# Editing an antibody Fv against a Chryseobacterium protein

The target was a chalcone isomerase domain-containing protein from Chryseobacterium.

Target sequence: MKNVFMLALIFCASFCFAQKEDLKKTIKEESIGGSLDFTKTIEEKYSSAPFIRFGDILYNKKDFAILFWGAKVKHLGIESLDEAIKLWEEIHKKKLTKSENKALKTGFETKFE

Starting Fv: VH: EVQLLESGGDLIQPGGSLRLSCAASGVAVSKSAMSWVRQAPGKGLEWVSIIYASGRIEYADSVKGRFTISRDNSKNTLYLQMHSLRAEDTAVYYCARESIYTPMDVWGKGTTVTVSS VL: DIVMTQSPSFLSASVGDRVTITCRASQGISDYLAWYQQKPGKAPKLLIQAADYLLSGVPSRFSGSGSGTEFTLTISSLQPEDFATYYCQQFEDPPFTFGQGTKVEIK

Backbone model:
Amino acid sequence: MKNVFMLALIFCASFCFAQKEDLKKTIKEESIGGSLDFTKTIEEKYSSAPFIRFGDILYNKKDFAILFWGAKVKHLGIESLDEAIKLWEEIHKKKLTKSENKALKTGFETKFE
Amino acid sequence: EVQLLESGGDLIQPGGSLRLSCAASGVAVSKSAMSWVRQAPGKGLEWVSIIYASGRIEYADSVKGRFTISRDNSKNTLYLQMHSLRAEDTAVYYCARESIYTPMDVWGKGTTVTVSS
Amino acid sequence: DIVMTQSPSFLSASVGDRVTITCRASQGISDYLAWYQQKPGKAPKLLIQAADYLLSGVPSRFSGSGSGTEFTLTISSLQPEDFATYYCQQFEDPPFTFGQGTKVEIK
């Protein structure tokens, strides 16, 4: 019983790690030009406005697309803001600017129903 | 149409206190970000404070600890409570609101505060 | 604090002149910049937001450009009603600082 429980814990940890790597791979593949690239959707929906208000803050369209990406990767199962930041910067091969970081944080931390 | 009207500016001695009001119409102060901006005689514009629709508040460092922004939603009025006034606080004080698409698109006429011995 | 620096602080121009005012931010502000016009004894009037987006009712001779740290306001053909002081303001991060202003006077 003790040994079976230990094997189950080891298997669960390995399986969780594999699922997390599959999730990150999917996000990397879909964030530029794919289903997690919200650039076109935001441009089409807000074509007549330079800014979009979310909560207290006005965001430009580029930053709002990052906000939405942050919300989506949280929903998909990215566990921490630090992971989301690292993933975004890896995907786009650049550091987040101050406004981009604010947008990503807002999206990631907002609870959507 | 959104309109803003400031009042409460006066001549006051250094160290004194004063409360400015900004009466709003055509918008609920609770549903917009509202700002105070001041302009010393012959000088440029200086941002002072903002209260967001959520109630979150920010201040310029020059007034932090001395000024308090607030609102009374039942009177649809924005306030700036000023304490420990200094000569450098002498200015015309404007209130302004943020629209859904723009910061500070509507301004009041201003009210004048003079801090002099 | 993000420091906004306008150039020139003062300019003298004739009706019909093309006028260019620059605004520089001490750090990147993307396109979170607005331009205001202020006439003596009056409140400021918003002309341009998002660095280049002209507000409704503002004459088309006004235009804005720039992103990051460098921005310009251009009046393509100066009119008598355009003699005023112009301010830029950043909205990227509080405190939401203004430039020191550019006074445009008749030559």
């Amino acid at each position: 019983m003790k040994n079976v429980f230990m094997l189950a814990l080891i298997f669960c940890a390995s399986f969780c790690f594999a699922q997390k790597e599959d999730l990150k791979k999917t996000i990397k593949e879909e964030s530029i030009g794919g289903s997690l690239d919200f650039t076109k959707t935001i441009e089409e929906k807000y074509s007549s406005a330079p800014f979009i208000r979310f909560g207290d803050i006005l965001y430009n369209k580029k930053d709002f697309a990052i906000l939405f990406w942050g919300a989506k990767v949280k929903h998909l199962g990215i566990e921490s803001l630090d992971e989301a930041i690292k993933l975004w910067e890896e995907i786009h091969k650049k550091k987040l600017t101050k406004s981009e970081n604010k947008a990503l944080k807002t999206g990631f931390e907002t609870k959507f129903e | 149409e959104v309109q803003l009207l400031e009042s409460g500016g006066d001549l006051i001695q250094p160290g004194g206190s004063l409360r400015l009001s900004c009466a709003a119409s055509g918008v609920a102060v609770s549903k917009s970000a509202m700002s105070w901006v001041r302009q010393a005689p012959g000088k440029g514009l200086e941002w002072v404070s903002i209260i967001y629709a959520s109630g979150r508040i920010e201040y310029a460092d020059s007034v932090k600890g001395r000024f308090t922004i607030s609102r009374d939603n039942s009177k649809n009025t924005l306030y700036l409570q000023m304490h420990s006034l200094r000569a450098e606080d002498t200015a015309v004080y404007y209130c302004a609101r943020e629209s859904i698409y723009t910061p500070m698109d509507v301004w009041g006429k201003g009210t004048t505060v003079t801090v002099s011995s | 604090d993000i420091v906004m620096t306008q150039s020139p602080s003062f300019l003298s121009a004739s009706v019909g002149d093309r006028v260019t005012i620059t605004c520089r931010a001490s750090q990147g502000i993307s396109d979170y910049l607005a331009w205001y016009q202020q006439k003596p004894g009056k409140a400021p009037k918003l002309l341009i937001q998002a660095a280049d987006y002209l507000l409704s009712g503002v004459p088309s001779r006004f235009s804005g450009s720039g992103s990051g740290t460098e921005f310009t306001l251009t009046i393509s053909s100066l009119q008598p009603e355009d003699f005023a002081t112009y301010y830029c303001q950043q909205f990227e991060d509080p405190p939401f600082t203004f430039g020191q202003g550019t006074k445009v006077e008749i030559k």

All structures and outcomes were computed rather than measured, with effects on binding predicted from modelled interfaces.

## Trial 1

The first edits were H:A33P, H:T102S and L:E92L. (H: and L: mark the heavy and light chains, target residues have no prefix, and numbering is sequential along each chain.) H:A33 in CDR-H1 had no steady contact, and H:T102 in CDR-H3 grazed L58. L:E92 in CDR-L3 lay against S99 and hydrogen-bonded to its backbone.

The design ranked higher than the start, and all three edits were kept. The proline rested against R53, and the serine brushed R53 and L58. The leucine lost the bond to S99 but kept the packing and a main-chain hydrogen bond to K102. L:F91 also replaced H:E98 against L58. Added nonpolar contact may have helped, though no single edit could be credited.

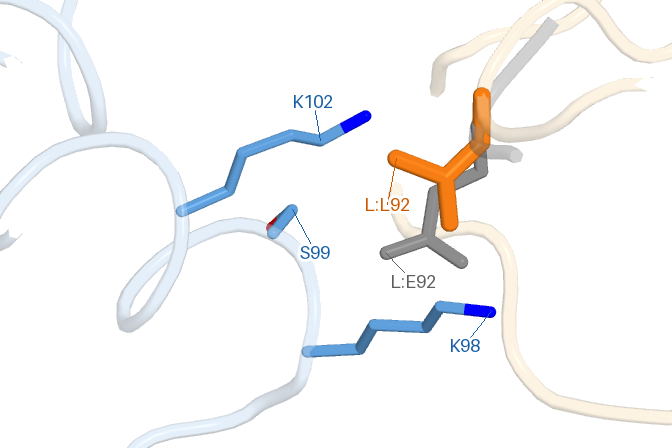
L:E92L is shown with the old side chain in gray, the new one in orange, and target residues K98, S99 and K102 in blue. Only one of the repeated predictions is pictured each time, with dashes for its possible hydrogen bonds; the description keeps to bonds found in a majority of the models.

## Trial 2

H:S54I, H:Y101W and H:S102M came together. H:S54 in CDR-H2 hydrogen-bonded to D56 through both side chain and backbone. In CDR-H3, H:Y101 leaned on A49, and H:S102 skimmed R53 and L58.

This combination ranked lower than the best design so far and was dropped. Tryptophan still met A49, and the methionine backbone bonded to R53. D56 gained a bond from the H:A53 backbone but lost the serine hydroxyl and its salt bridge with H:R56. Placing isoleucine beside a carboxylate was one plausible cost.

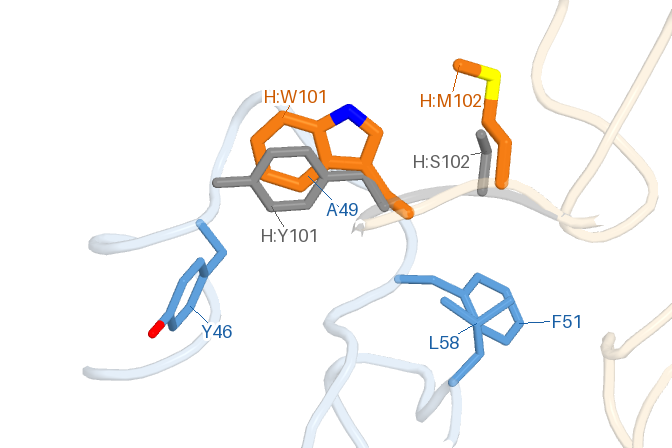
H:Y101W and H:S102M are shown with target Y46, A49, F51 and L58.

## Trial 3

H:Y101F removed the hydroxyl from the ring that touched A49, in a target loop.

It ranked lower, so tyrosine stayed. Phenylalanine made the same contact, leaving the drop unexplained.

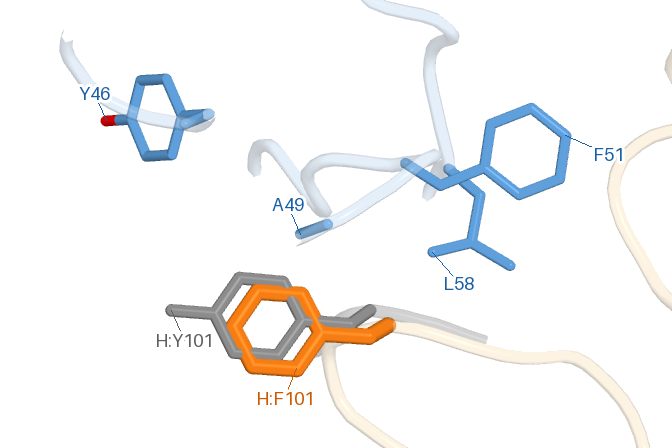
H:Y101F appears beside target Y46, A49, F51 and L58.

## Trial 4

L:D31N neutralized a CDR-L1 aspartate that sat against N60 and hydrogen-bonded to it.

The ranking hardly moved, and the edit was not kept. Asparagine lost the packing but preserved the bond, suggesting that the neutral amide of N60 did not need a charged partner.

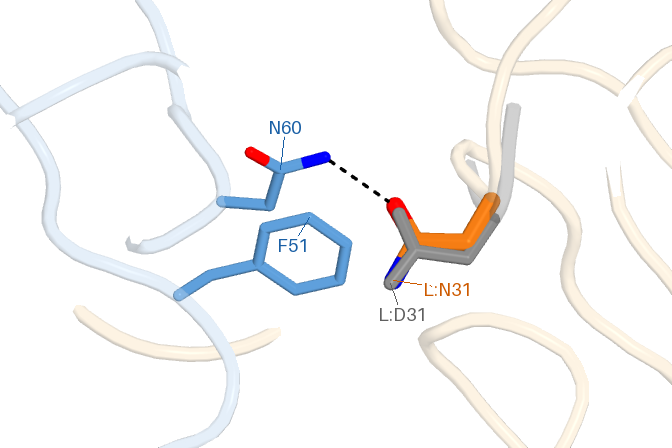
L:D31N is drawn with target F51 and N60.

## Trial 5

H:S99Y put a large ring on a CDR-H3 residue whose backbone hydrogen-bonded to R53.

The variant ranked lower and was set aside. The backbone bond survived and the ring found no partner, so the contacts did not explain the result.

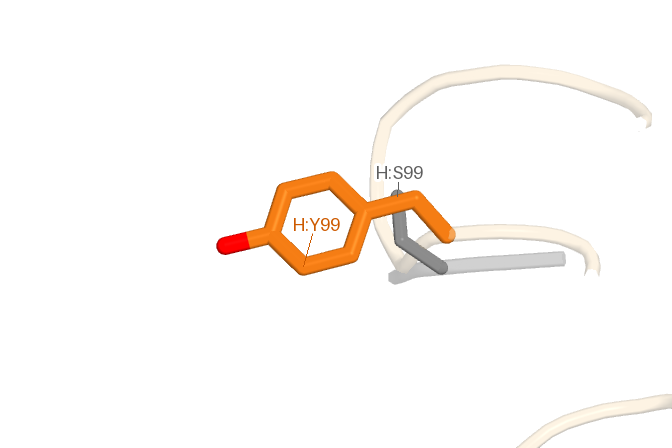
H:S99Y is shown with no target residue close enough to draw.

## Trial 6

L:S30T added a methyl group to a CDR-L1 serine that hydrogen-bonded to N60.

The design ranked about level with the best design so far, which kept its serine. Threonine only grazed N60 and S99, so the lost bond probably contributed little.

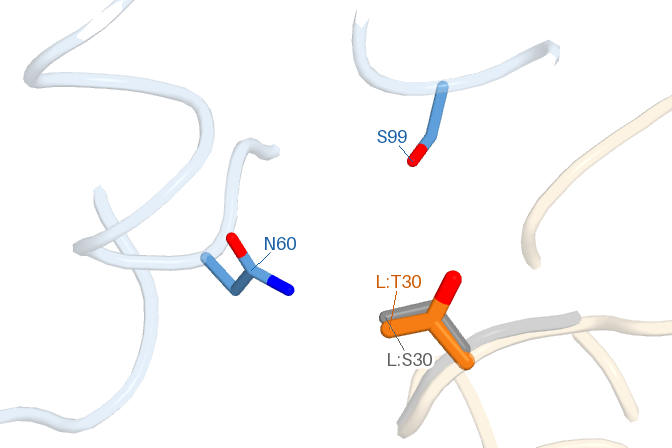
L:S30T appears with target N60 and S99.

## Trial 7

H:S54D replaced the serine whose hydroxyl and backbone both bonded to D56, in a target loop.

This edit ranked lower and was discarded. The backbone bond remained, but the new carboxylate sat close to that of D56, and the H:R56 salt bridge disappeared. Repulsion and the missing hydroxyl likely outweighed new backbone bonds from H:A53 to D56 and from H:S102 to R53.

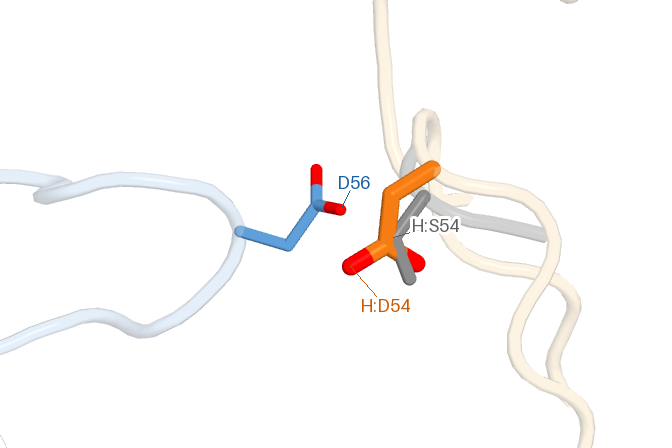
H:S54D is shown next to target D56.

## Trial 8

This trial combined H:P33A, H:I100M and L:Y53D. H:P33 rested on R53, and H:I100 in CDR-H3 bonded to R53 backbone to backbone. L:Y53 in CDR-L2 lay against P50 and hydrogen-bonded to the S48 backbone.

Together they ranked lower, and none was carried forward. Alanine scarcely reached R53, while methionine lost the backbone bond and made only glancing contacts. Aspartate stayed on P50 without bonding to S48, and L:A50 came away from P50. A looser hold on R53 may have mattered, but the edits were not separated.

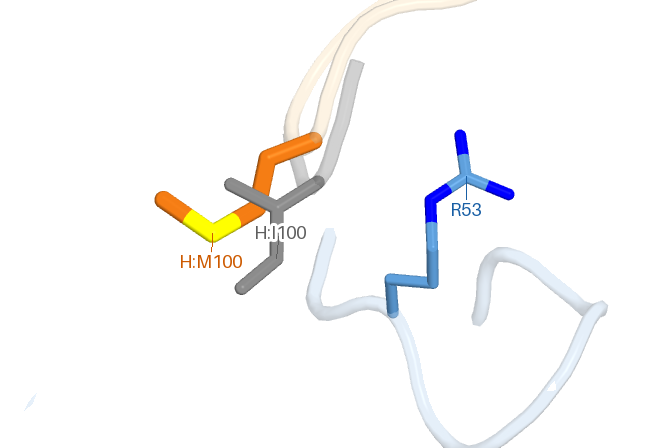
H:I100M is drawn with target R53.

## Trial 9

L:F91K put lysine in place of a CDR-L3 ring that lay against F51 and L58.

The rank was essentially unchanged, and the edit was not adopted. Lysine made no lasting target contact, but H:P103 now met F51. The ring seemed dispensable, perhaps because the proline partly compensated.

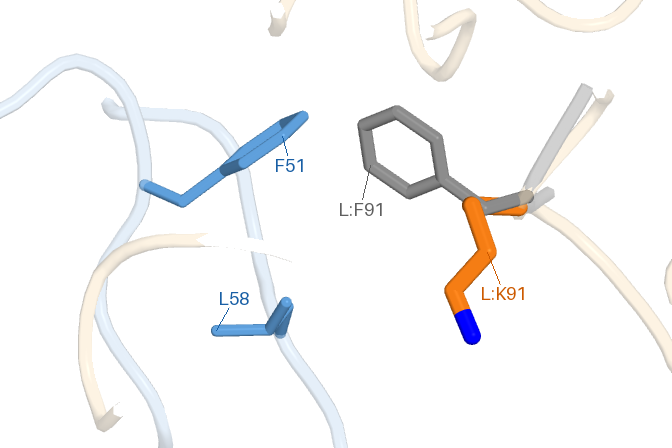
L:F91K appears with target F51 and L58.

## Trial 10

H:I100Q gave a polar side chain to the residue whose main chain paired with that of R53.

The result ranked higher and became the best design so far. Glutamine kept that pairing and added a side-chain hydrogen bond to the R53 backbone. Its amide probably helped by satisfying a polar group on the target strand, which a hydrocarbon side chain cannot do.

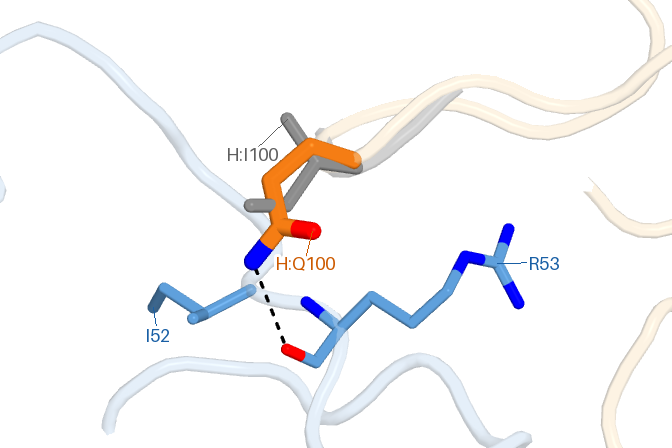
H:I100Q is shown with target I52 and R53.

## Trial 11

L:D93E lengthened a CDR-L3 acid that touched K98 and formed salt bridges with the helical residues K98 and K102.

It ranked about the same, so aspartate remained. Glutamate held on to K98 but lost the bridge to K102, suggesting that pairing with K98 was sufficient.

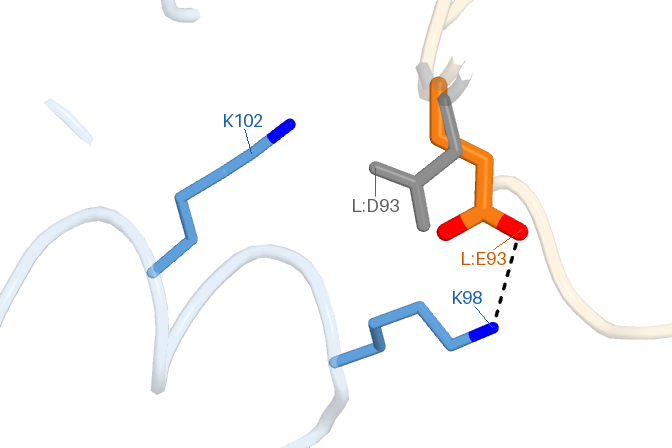
L:D93E is drawn with target K98 and K102.

## Trial 12

L:D31N was tried again, now alongside H:Q100. Here the aspartate touched F51 and N60 and hydrogen-bonded to the latter.

Again the ranking held steady, and the edit was left out. Asparagine gave up F51 but kept its packing and bond with N60, consistent with either polar group serving.

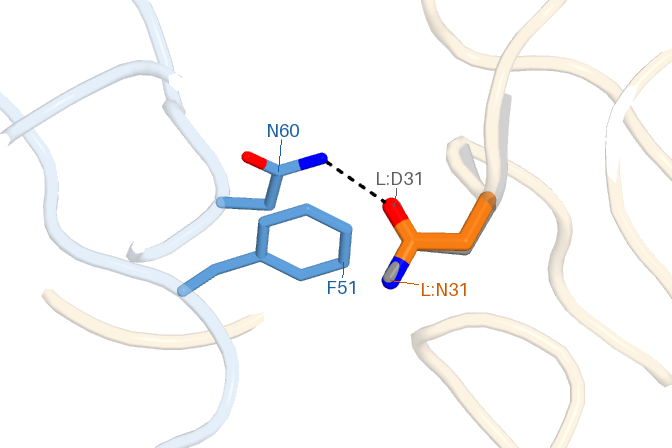
L:D31N appears beside target F51 and N60.

## Trial 13

L:Y32D exchanged a CDR-L1 tyrosine for a short acid. The tyrosine nestled among F51, Y59, N60 and S99, and hydrogen-bonded to D63 and the N60 backbone.

The design ranked far lower and was rejected. Aspartate merely brushed F51. In the heavy chain, H:Y52 lost contact with I57, and H:S54 lost its backbone bond to D56. Aspartate was probably too short to fill the site or reach its polar partners, and its charge may have been unwelcome near D63.

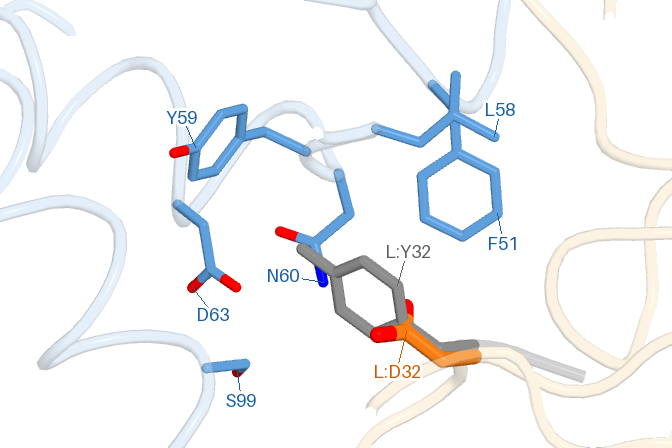
L:Y32D is shown among target F51, L58, Y59, N60, D63 and S99.

## Trial 14

L:Y53H shrank the ring that covered P50 and bonded to the S48 backbone.

No clear change in rank followed, and tyrosine was retained. Histidine kept the P50 contact without the hydrogen bond, which therefore appeared to matter little.

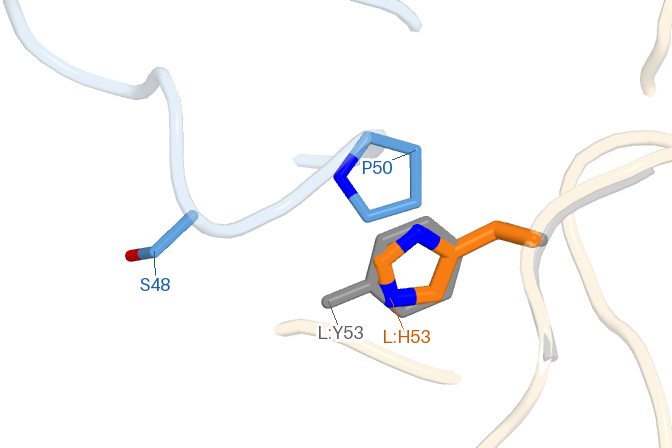
L:Y53H is drawn with target S48 and P50.

## Trial 15

H:E98D shortened the CDR-H3 acid that lay against R53 in a salt bridge.

The variant ranked on a par with the best design so far and did not replace it. Aspartate preserved both packing and bridge, so charge seemed more relevant than length.

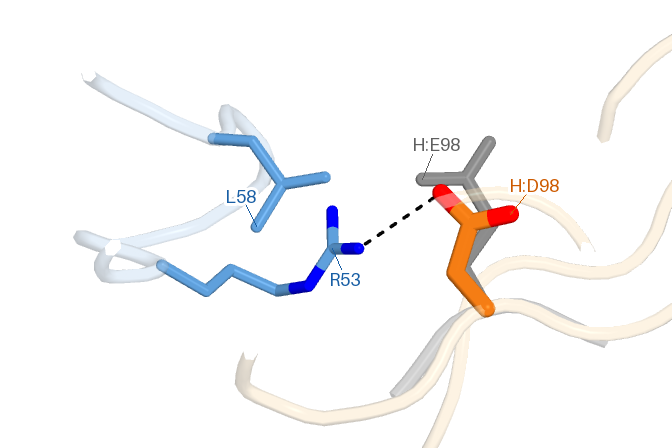
H:E98D appears with target R53 and L58.

## Trial 16

L:Y53N substituted a small amide for the tyrosine that contacted P50 and the S48 backbone.

The ranking stayed much the same, and the edit was not kept. Asparagine touched P50 but lost the S48 bond, while H:Q100 settled against R53 and L:Q49 against F51. An aromatic ring was apparently optional here.

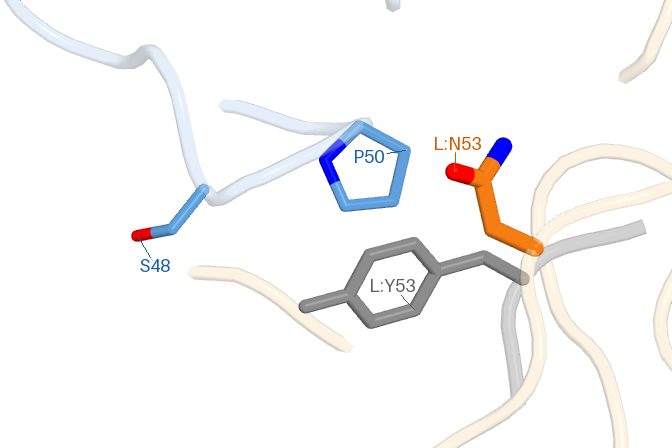
L:Y53N is shown with target S48 and P50.

## Trial 17

L:F91V placed a small, branched hydrophobic residue where phenylalanine met the strand residues F51 and L58.

It ranked higher and was carried forward. Valine kept F51 and released L58. H:P103 and L:Q49 also closed on F51, and H:Y101 reached Y46, although H:Y52 left I57. Removing the ring may have let other residues approach, while valine, unlike lysine, retained a nonpolar contact of its own.

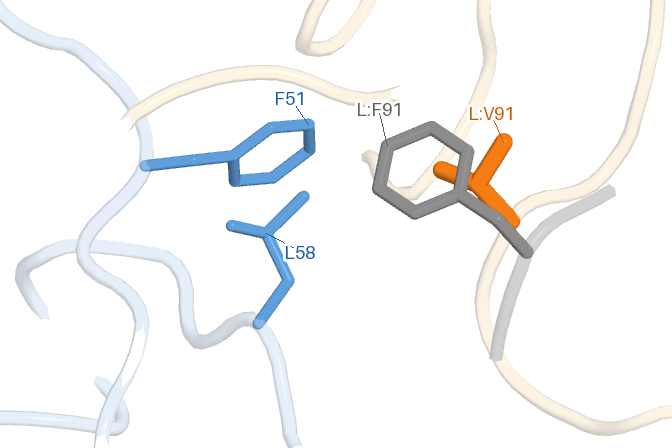
L:F91V is drawn beside target F51 and L58.

## Trial 18

H:R56T, H:Y101F and L:L55M were made together. H:R56 in CDR-H2 formed a salt bridge with D56, H:Y101 rested on Y46 and A49, and L:L55 in CDR-L2 had no stable contact.

The set ranked about even with the best design so far and was not adopted. Threonine only skimmed D56, phenylalanine kept the ring contacts, and methionine found no steady partner. The salt bridge may have been dispensable, but opposing effects could have cancelled, especially as H:Y101F alone had ranked lower earlier.

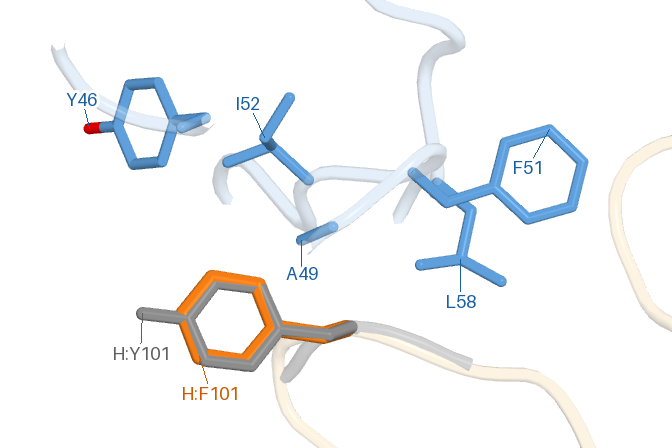
H:Y101F appears with target Y46, A49, F51, I52 and L58.

## The final design and what the target wants

The best design overall came from trial 17 and ranked far higher than the start. It carried H:A33P, H:I100Q, H:T102S, L:F91V and L:E92L.

Final Fv: VH: EVQLLESGGDLIQPGGSLRLSCAASGVAVSKSPMSWVRQAPGKGLEWVSIIYASGRIEYADSVKGRFTISRDNSKNTLYLQMHSLRAEDTAVYYCARESQYSPMDVWGKGTTVTVSS VL: DIVMTQSPSFLSASVGDRVTITCRASQGISDYLAWYQQKPGKAPKLLIQAADYLLSGVPSRFSGSGSGTEFTLTISSLQPEDFATYYCQQVLDPPFTFGQGTKVEIK

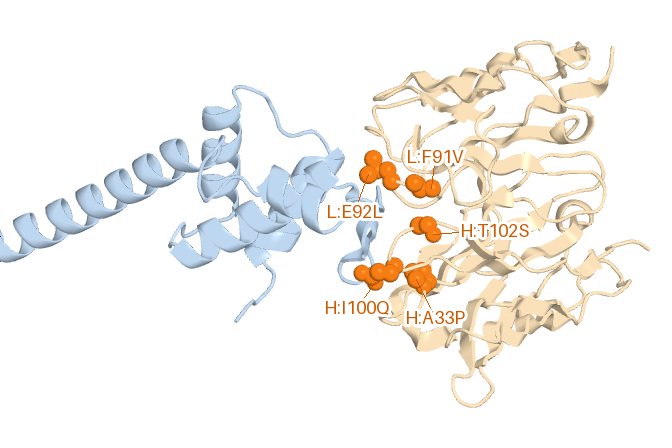
The whole final complex is shown with the target in pale blue, the binder in pale orange, and side chains that differ from the start as orange spheres.

The predictions most clearly favored keeping tyrosine at L:32, with its ring against F51 and Y59 and its hydroxyl reaching N60 and D63. Nearby, they favored a compact hydrophobic residue at L:91, sharing F51 with its neighbors.

Around R53, the preferred design combined CDR-H3 backbone hydrogen bonds, glutamine at H:100 and an acid of either length at H:98. Serine suited H:54 beside D56, and tyrosine was the safest choice at H:101. H:P33, H:S102 and L:L92 were supported only as a group. Polar substitutions at L:30 and L:31, histidine or asparagine at L:53, and either acid at L:93 were tolerated.

The predictions argued against a short acid at L:32, a negative charge facing D56, and a bulky ring at H:99.